The target was a DUF1987 domain-containing protein from an unclassified *Pseudomonas*, and the binder was an antibody Fv, a heavy chain (H:) paired with a light chain (L:). Whether any version bound better or worse was computed from modelled interfaces, and neither the structures nor the outcomes have been tested in the laboratory. Residues are numbered sequentially along each chain as shown, not by an antibody scheme.

Target sequence: MENFYIEATATSPEVDFRFDQNLLAMKGESYPENAAAFYAPIVQQLREYLGSREDAQITANIALAYFNSSSTKMLFSIFDALDQAAQMGNRVEVNWYHDEEDETIFEFGEELKADFTAIIFNDHAIAS

Starting design, the first parent sequence: VH: QVQLVQSGAEVKKPGASVKVSCKASGYTFTDDYMHWVRQAPGQRPEWMGWINPISGKAKYSQKFQDRVNLTRDTSASTVFMELINLRFEDTAIYYCIRGKDLDPWGQGTLVTVSS VL: EIVLTQSPLSLPVTLGQPASISCRSSQDKKNSDGFILRNWFQQRPGQSPRRLIYKETNRSSGVPDRFSGSGSGTDFTLRISRVEAEDIGVYYCMQLQKGPLTFGQGTRLEIK

This is the structural model for those sequences.
Amino acid sequence: MENFYIEATATSPEVDFRFDQNLLAMKGESYPENAAAFYAPIVQQLREYLGSREDAQITANIALAYFNSSSTKMLFSIFDALDQAAQMGNRVEVNWYHDEEDETIFEFGEELKADFTAIIFNDHAIAS
Amino acid sequence: QVQLVQSGAEVKKPGASVKVSCKASGYTFTDDYMHWVRQAPGQRPEWMGWINPISGKAKYSQKFQDRVNLTRDTSASTVFMELINLRFEDTAIYYCIRGKDLDPWGQGTLVTVSS
Amino acid sequence: EIVLTQSPLSLPVTLGQPASISCRSSQDKKNSDGFILRNWFQQRPGQSPRRLIYKETNRSSGVPDRFSGSGSGTDFTLRISRVEAEDIGVYYCMQLQKGPLTFGQGTRLEIK
């Protein structure tokens, strides 16, 4: 399966899925005009990759400085895919990065951690 | 809202095969894996395997790996369980189960192996 | 290979009294190497199993609050605070670890 890359825009994050290294990354800001259309190919590629892995060590680095409510639904879909892969025997570690002063992003991360208990969730507060 | 609807009861002779379907609705079919279990009369449920619908990858219990095959048709939102070389002890109710939350179960398909 | 052992296997209970069913896993290493899911199912005569409790303590939608679950280490427990006539059936514990499902022997609950 080929690595999957989307360049960041002003309103959408960079997506860098290095499937050959089991390394997944997203960074930037997320308020695309149509969140479902932007995330549909991302979620599809992610689910195909995760569904093909067994006993893998997978790392996801998520550094979103901002995301709107329609993007939060898509983030739940991404985390659901990661959690399923963990339930099926992969070791899935998620690194959640946020500005140390951004309580909203921190609190959303806590919500994800509570809902998706099979992944290893690491919170990273970053000094600005 | 989420439903798993299985094909109807079957009567088979020893040595035949059976193919049971499980049609999913109320969620995105390719988002969740699907388990299959069977329950012989008076017995506990017994795990047979799972299939991931998006990749088509399946894993089988060691007991069944030589006789069971799990497939899917994504355009029909349907998973299939085929069991070959049927024996009398294969008489059971066969269930599909949505992998996420292990709920719901299909209504079950009685397979009777009789001469 | 994981084995789940339920106790008791037969549970006659007076209507309105509490009931408790325990399940012990033969291998319960909760660690960074794997996720463990533990559920309780109810099977009424002639019906498919119904999920009562998931993740040891969470009640499924539509399940009365007289049902509760708890767990630690190797053991997890289903409790019914006050047994009603509709509770008759067989109760199964289940553990998922790395994909395979393992079920207990079942506990037959009867009103005496």

The starting design was modelled against helical target residues, including R47, E48, Q84 and M88, and nearby loops around E54, G89 and T117. In CDR-H1, H:D31 formed a salt bridge with target R47, and its backbone hydrogen-bonded to R47 and Q84. Its neighbour H:D32 hydrogen-bonded to Q84 but sat close to D80, which is also negative. H:Y33 lay against Q84 and M88. In CDR-H2, H:W50 covered M88, H:I54 rested on R47 and E48, the side chain of H:S55 hydrogen-bonded to the backbone of G51, and H:K57 and H:K59 both paired with E54. H:K100 in CDR-H3 formed a salt bridge with D80. From the light chain, L:F35 in CDR-L1 covered Q87, T117 and A118, while L:K98 in CDR-L3 sat against G89.

Step 1 made four heavy-chain replacements: D31S and D32R in CDR-H1, I54D in CDR-H2 and K100Y in CDR-H3. The variant was predicted to bind far worse, and the parent sequence stayed as it was. The model gave no trustworthy placement for the new side chains, so their contacts cannot be described. What can be said is that D31S and K100Y removed the charges that had paired with target R47 and D80, which probably hurt. The four changes came together, so their shares are unknown.

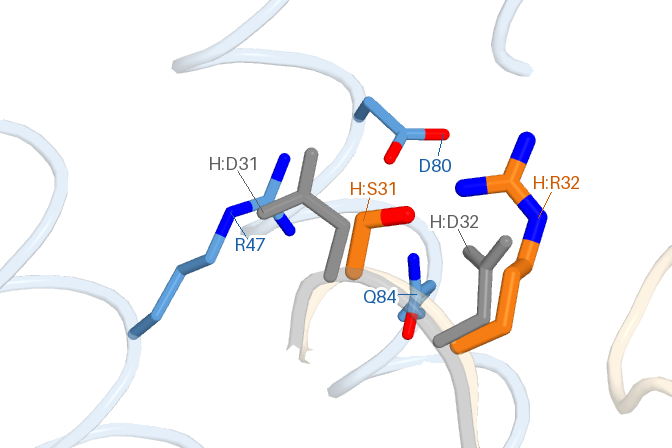
Close-up of H:D31S and H:D32R laid onto the earlier design's pose, with the old side chains in gray, the new ones in orange and target residues R47, D80 and Q84 in blue. Dashes in these pictures mark polar contacts in a single prediction; some don't hold up in repeat predictions, and the text doesn't count them.

Step 2 combined H:D32S in CDR-H1, H:K57R in CDR-H2 and L:F35Y in CDR-L1. This version was predicted to bind better and became the parent sequence. H:S32 made only slight contact with target Q84, but it no longer placed a negative charge near D80. H:R57 kept the salt bridge with E54 and added a hydrogen bond to the backbone of G51. L:Y35 held the same surface as phenylalanine had, Q87, T117 and A118, and also hydrogen-bonded to T117. Relief of the like-charge contact and the added polar contacts may all have helped; the step does not separate them.

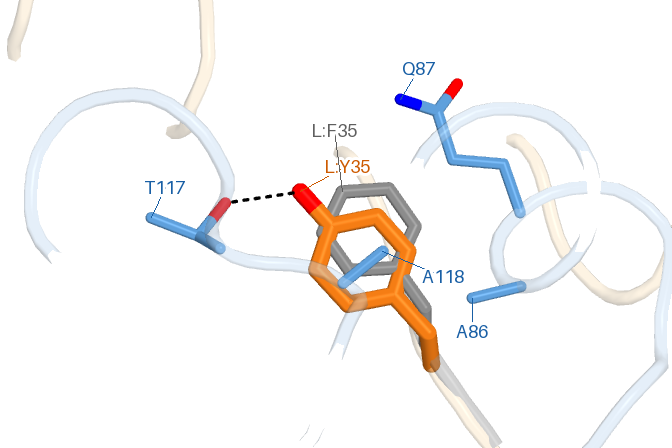
Close-up of L:F35Y with target residues A86, Q87, T117 and A118.

Step 3 brought H:I54F in CDR-H2, H:G99N and H:L102F in CDR-H3, and L:N31K in CDR-L1. It too was predicted to bind better, and all four replacements were carried forward. H:F54 reached across target Q44, R47 and E48, where isoleucine had rested on R47 alone in the parent's pose. H:N99 hydrogen-bonded to Q87 and lay against M88, a place where glycine had made no lasting contact. The backbone of H:Y33 also gained a hydrogen bond to Q84. Neither H:F102 nor L:K31 held on to the target, so the larger ring at 54 and the new side chain at 99 are the likelier, though unproven, sources of the gain.

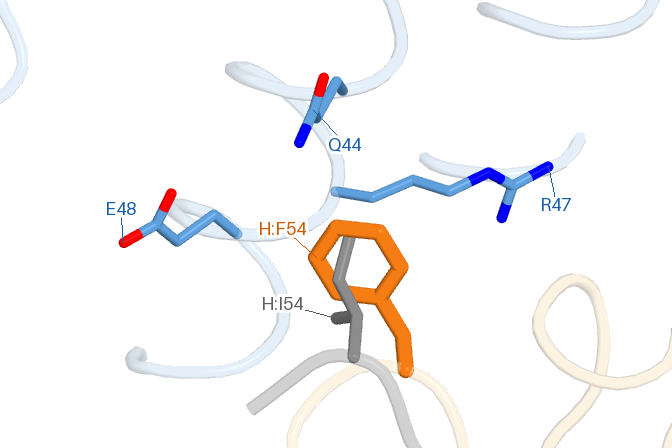
Close-up of H:I54F with target residues Q44, R47 and E48.

Step 4 tried H:S32T, H:F54W, H:N99H and L:K98Y, one in each of CDR-H1, H2, H3 and L3. The result was predicted to bind far worse, so the parent sequence was kept. Two of the new side chains looked sound locally: H:T32 gained a hydrogen bond to target Q84, and H:W54 covered the same Q44, R47 and E48 as phenylalanine. H:H99 kept its bond to Q87 but shifted from M88 to Q84, and L:Y98 lost lysine's hold on G89. Elsewhere, H:Y33 lost both its contacts with Q84, and L:L96 came away from Q87. The bulkier side chains may have disturbed their neighbours, but no single one can be blamed.

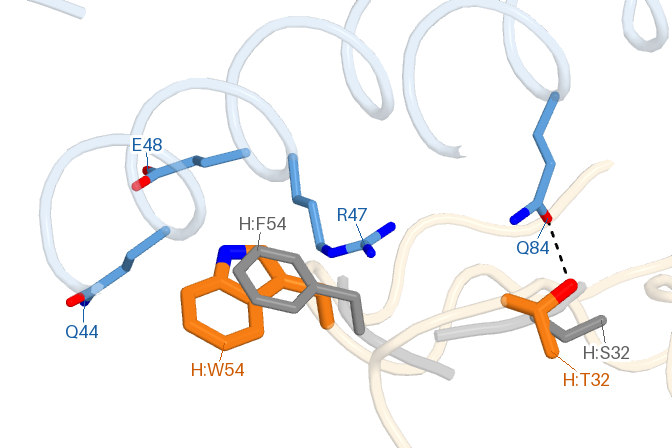
Close-up of H:F54W and H:S32T with target residues Q44, R47, E48 and Q84.

Step 5 paired H:F54Y in CDR-H2 and H:N99R in CDR-H3 with L:G99S in CDR-L3. It was predicted to bind far worse and was dropped. In the parent sequence these positions had supplied the aromatic cover over target Q44, R47 and E48, the contacts with Q87 and M88, and a backbone-to-backbone hydrogen bond between L:G99 and Q87. The variant's interface was not modelled reliably enough to show which of these failed.

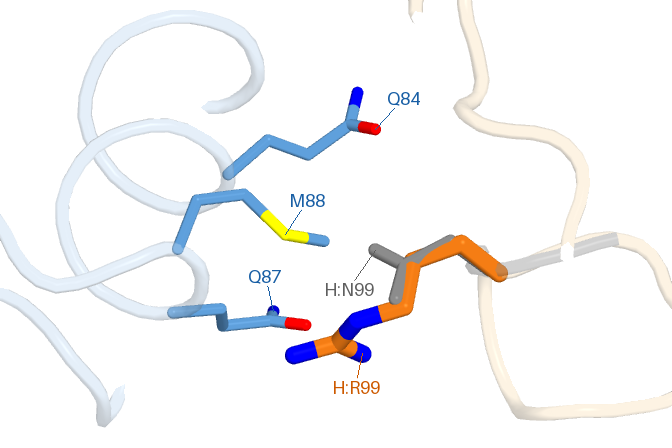
Close-up of H:N99R laid onto the earlier design's pose, with target residues Q84, Q87 and M88.

Step 6 made two replacements, H:D31W in CDR-H1 and L:K98V in CDR-L3. Together they were predicted to bind far worse, leaving the parent sequence unchanged. H:W31 kept the backbone hydrogen bonds to target R47 and Q84 and spread over V43 and R47, but tryptophan has no charge with which to replace aspartate's salt bridge to R47. L:V98 made only light contact with Q87, M88 and G89. The lost charge pair is a plausible cause, although the light-chain change may have contributed.

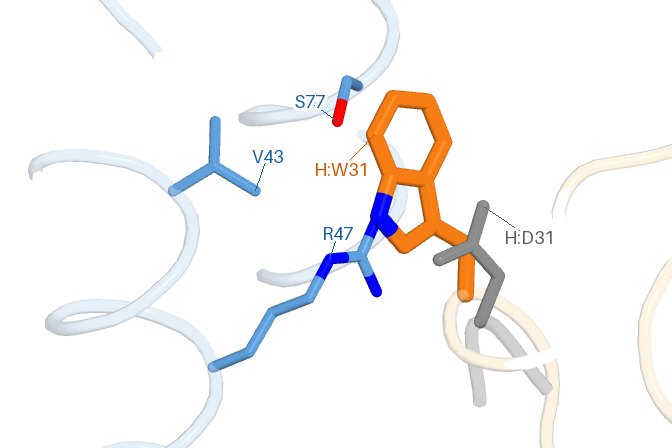
Close-up of H:D31W with target residues V43, R47 and S77.

Step 7 put back three earlier residues at once: H:R57K, H:N99G and L:Y35F. The combination was predicted to bind worse and was not adopted. H:K57 was not obviously at fault, since it hydrogen-bonded to the backbone of target G51 and paired with E54, whereas arginine in the parent's pose had only rested on S52. H:G99, however, gave up the bond to Q87 and the contact with M88, and L:F35 kept its surface but lost the hydrogen bond to T117. Those losses probably outweighed a new contact between H:K100 and D80.

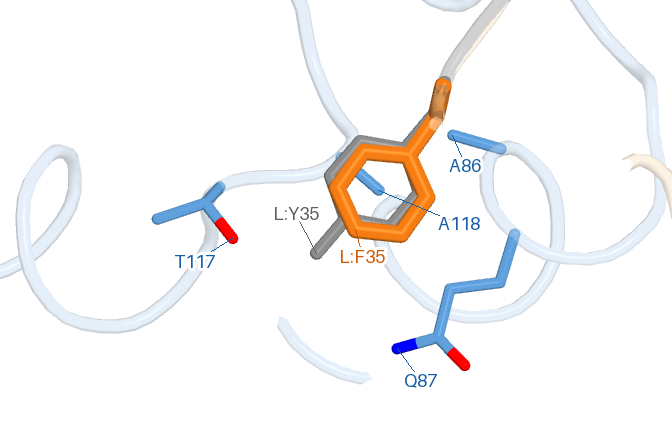
Close-up of L:Y35F with target residues A86, Q87, T117 and A118.

Step 8 introduced H:S55N in CDR-H2 and L:P100R in CDR-L3. It was predicted to bind better, and both replacements entered the parent sequence. The side chain of H:N55 hydrogen-bonded to the backbone of target G51, a contact serine had made in the starting design but not in the parent's latest pose. L:R100 found no lasting partner on the target. The longer polar side chain at H:55 is therefore the more likely contributor, though it was not tested alone.

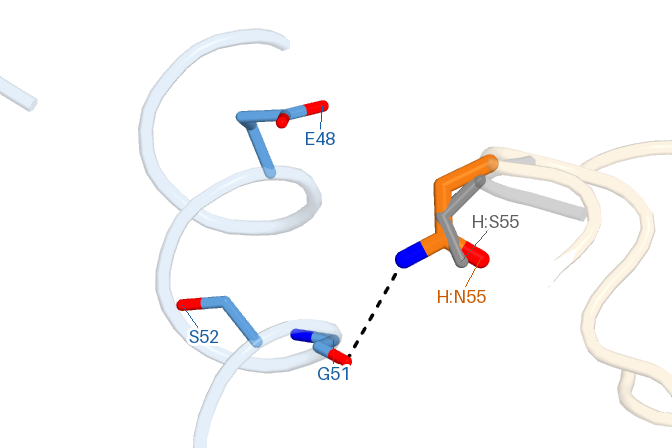
Close-up of H:S55N with target residues E48, G51 and S52.

Step 9 changed H:F54R in CDR-H2, H:N99V in CDR-H3 and L:K98F in CDR-L3. The variant was predicted to bind far worse, and the parent sequence stood. H:R54 was left beside target R47, positive against positive, and no longer covered Q44 or E48. H:V99 still met M88 but could not hydrogen-bond to Q87 through its side chain, and L:F98 had only a loose hold near G89. Charge repulsion at 54 probably contributed, alongside the other two losses.

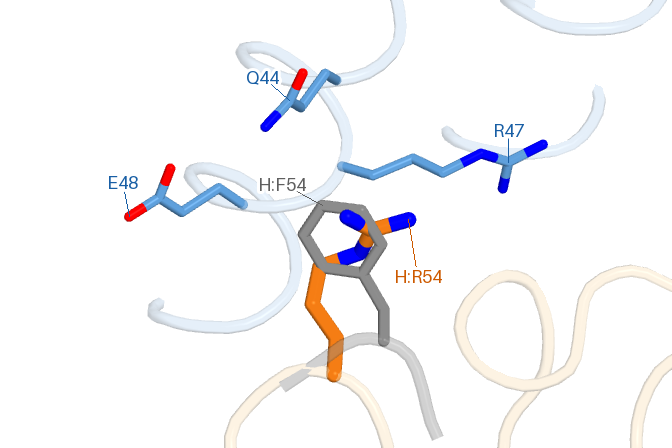
Close-up of H:F54R with target residues Q44, R47 and E48.

Step 10 tested H:R57K again, this time with H:N99L. It was predicted to bind about as well as the parent sequence, which was retained. H:K57 kept the salt bridge with target E54 but not the hydrogen bond to the backbone of G51. H:L99 gave up the hydrogen bond to Q87 while covering Q84, Q87 and M88. Greater nonpolar contact may have made up for the lost polar ones.

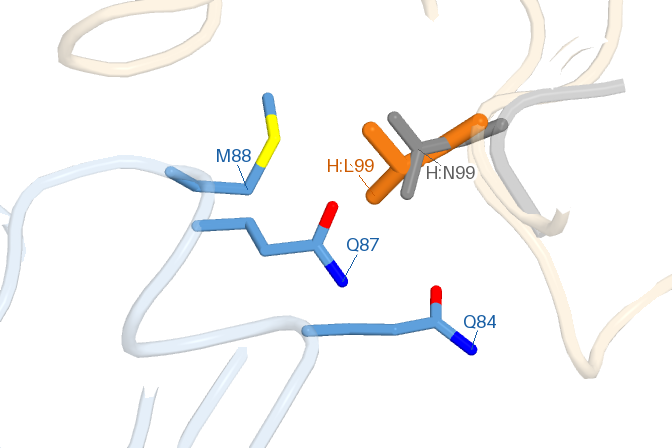
Close-up of H:N99L with target residues Q84, Q87 and M88.

Step 11 joined H:S32N in CDR-H1 and H:N52Y in CDR-H2 to L:Y35K in CDR-L1. Predicted binding was essentially unchanged, and the parent sequence remained in place. H:N32 touched target Q84 as lightly as serine had, while H:Y52 settled against G51. L:K35 kept only A118 from tyrosine's contacts, and L:K55 in CDR-L2 let go of T117, but L:L37 gained contact with Q87. The gains may have offset the losses; the step cannot show that lysine at L:35 is harmless by itself.

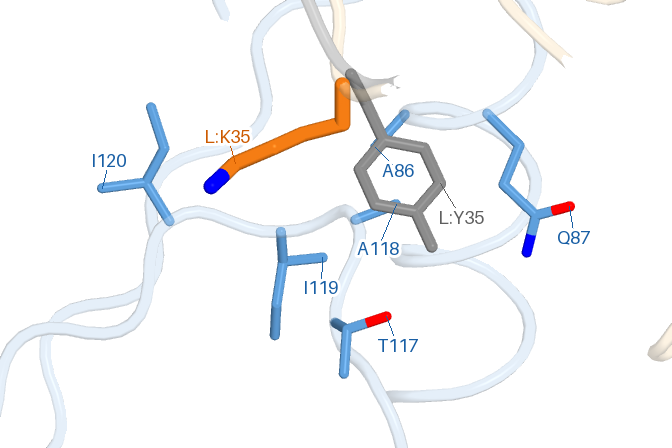
Close-up of L:Y35K with target residues A86, Q87, T117, A118, I119 and I120.

Step 12 made the replacements H:F54Y, L:Y35D and L:G99F. They were predicted to bind far worse and were not kept. H:Y54 hydrogen-bonded to the backbone of target Q44 and touched E48, but no longer covered R47. L:D35 held only A118. L:F99 preserved the backbone hydrogen bond with Q87 and even reached M88, so loss of that bond cannot be the explanation here. Other contacts went too: H:Y33 with Q84, H:N99 with M88, and the L:K55 hydrogen bond to T117. A new contact from L:L37 to Q87 evidently did not compensate.

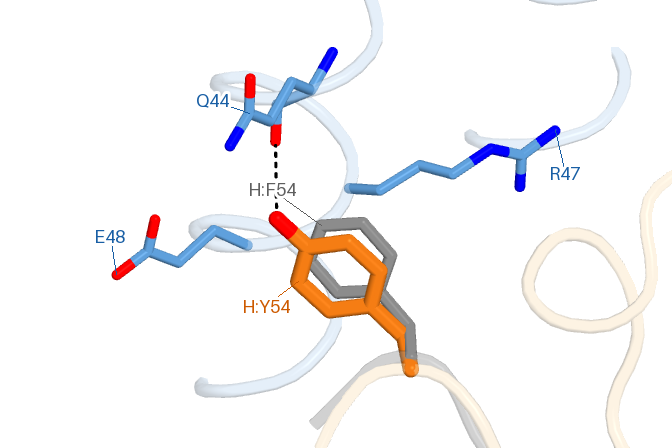
Close-up of H:F54Y with target residues Q44, R47 and E48.

Step 13 replaced H:K59 in CDR-H2 with isoleucine and L:G99 in CDR-L3 with glutamate. This pair was predicted to bind far worse, and the parent sequence was unchanged. Isoleucine is uncharged, so H:I59 lost the salt bridge with target E54 and only grazed it. L:E99 touched M88 but lost the backbone hydrogen bond with Q87, and neighbouring L:K98 came off G89. Both sites lost something, and the step does not rank them.

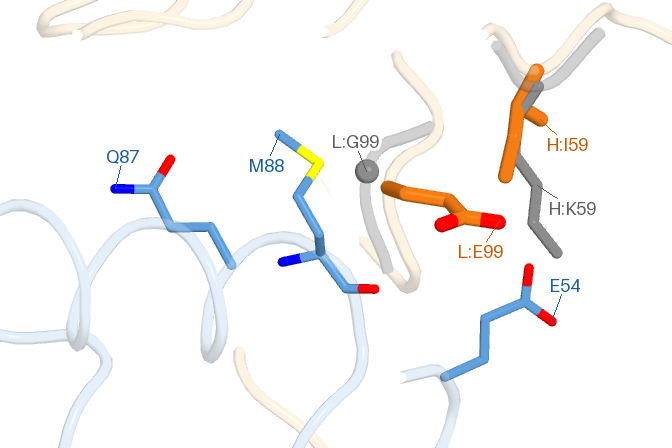
Close-up of L:G99E and H:K59I with target residues E54, Q87 and M88.

Step 14 exchanged H:Y33W in CDR-H1 and H:F54V in CDR-H2. The variant was predicted to bind about equally well, so nothing was carried forward. H:W33 covered target G51, Q84, A85 and M88, although the backbone hydrogen bond to Q84 was not kept. H:V54 still covered R47 and E48 but not Q44. H:S32 and H:N99 each gained a hydrogen bond to Q84, while H:N99 moved off M88. The wider tryptophan surface may have balanced the smaller side chain at 54.

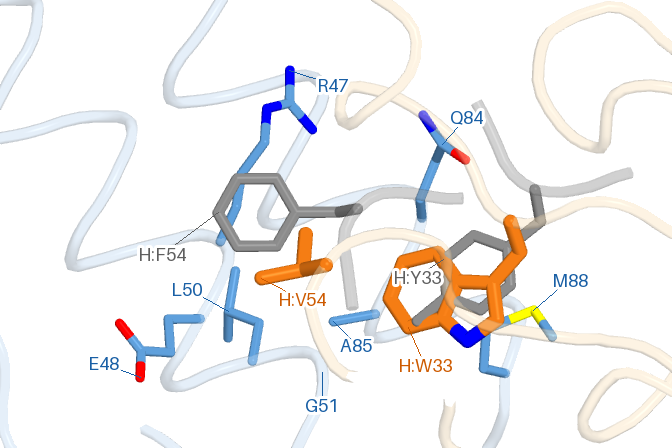
Close-up of H:Y33W and H:F54V with target residues R47, E48, L50, G51, Q84, A85 and M88.

Step 15 combined H:Y33D in CDR-H1 with L:Y35L in CDR-L1 and L:G99R in CDR-L3. It was predicted to bind far worse, and the parent sequence held. No dependable arrangement of the new side chains emerged. Aspartate lacks the aromatic ring that had covered target Q84 and M88, and leucine cannot make tyrosine's side-chain hydrogen bond to T117; either loss could have mattered, as could the arginine at L:99.

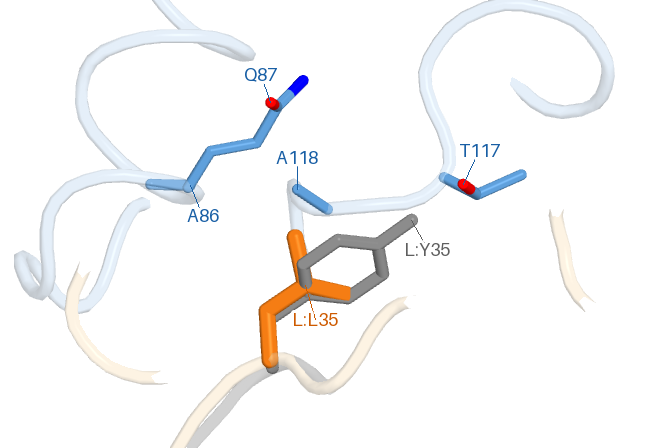
Close-up of L:Y35L laid onto the earlier design's pose, with target residues A86, Q87, T117 and A118.

The best design overall was the parent sequence as it stood after step 8, predicted to bind far better than the starting design.

Best design: VH: QVQLVQSGAEVKKPGASVKVSCKASGYTFTDSYMHWVRQAPGQRPEWMGWINPFNGRAKYSQKFQDRVNLTRDTSASTVFMELINLRFEDTAIYYCIRNKDFDPWGQGTLVTVSS VL: EIVLTQSPLSLPVTLGQPASISCRSSQDKKKSDGYILRNWFQQRPGQSPRRLIYKETNRSSGVPDRFSGSGSGTDFTLRISRVEAEDIGVYYCMQLQKGRLTFGQGTRLEIK

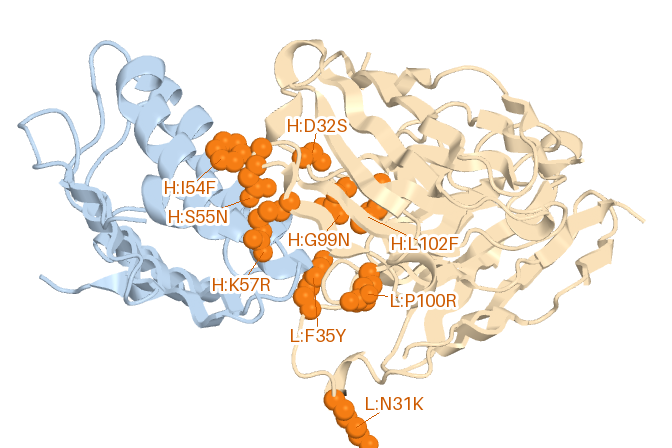
The whole final complex, with the target in pale blue, the binder in pale orange and the side chains that differ from the start shown as orange spheres.

For this target, the predictions favor a heavy chain that matches charge along the helices and places an aromatic ring between the charged sites. H:D31 is best left as aspartate facing target R47: serine and tryptophan there both appeared in far weaker variants, though never alone. Next to it, H:32 seems to suit a small, neutral residue, with serine and asparagine both acceptable in company. H:33 wants a broad aromatic against Q84 and M88, either tyrosine or tryptophan.

At H:54, phenylalanine over Q44, R47 and E48 is the safest choice. Valine was tolerated alongside H:Y33W, while tyrosine, tryptophan and arginine all came in variants that fell far behind. H:N55 is favored for its bond to the backbone of G51. A positive charge at H:57 and H:59 suits E54; lysine can stand in for arginine at 57, at least beside H:N99L. H:99 should reach Q87 and M88, with asparagine the best supported and leucine a possible substitute.

On the light chain, tyrosine at L:35 offers both surface and a hydrogen bond near T117, although lysine was tolerated in one combination. L:K98 is best kept, since tyrosine, valine and phenylalanine all loosened its contact with G89. L:G99 is best left as glycine: serine, phenylalanine, glutamate and arginine all came in far weaker variants, always with other changes. The main things to avoid are a positive charge at H:54, loss of the charges facing R47 and E54, and several bulky replacements at once. H:W50 and L:K55 also touch the target but were never varied, so their importance remains open.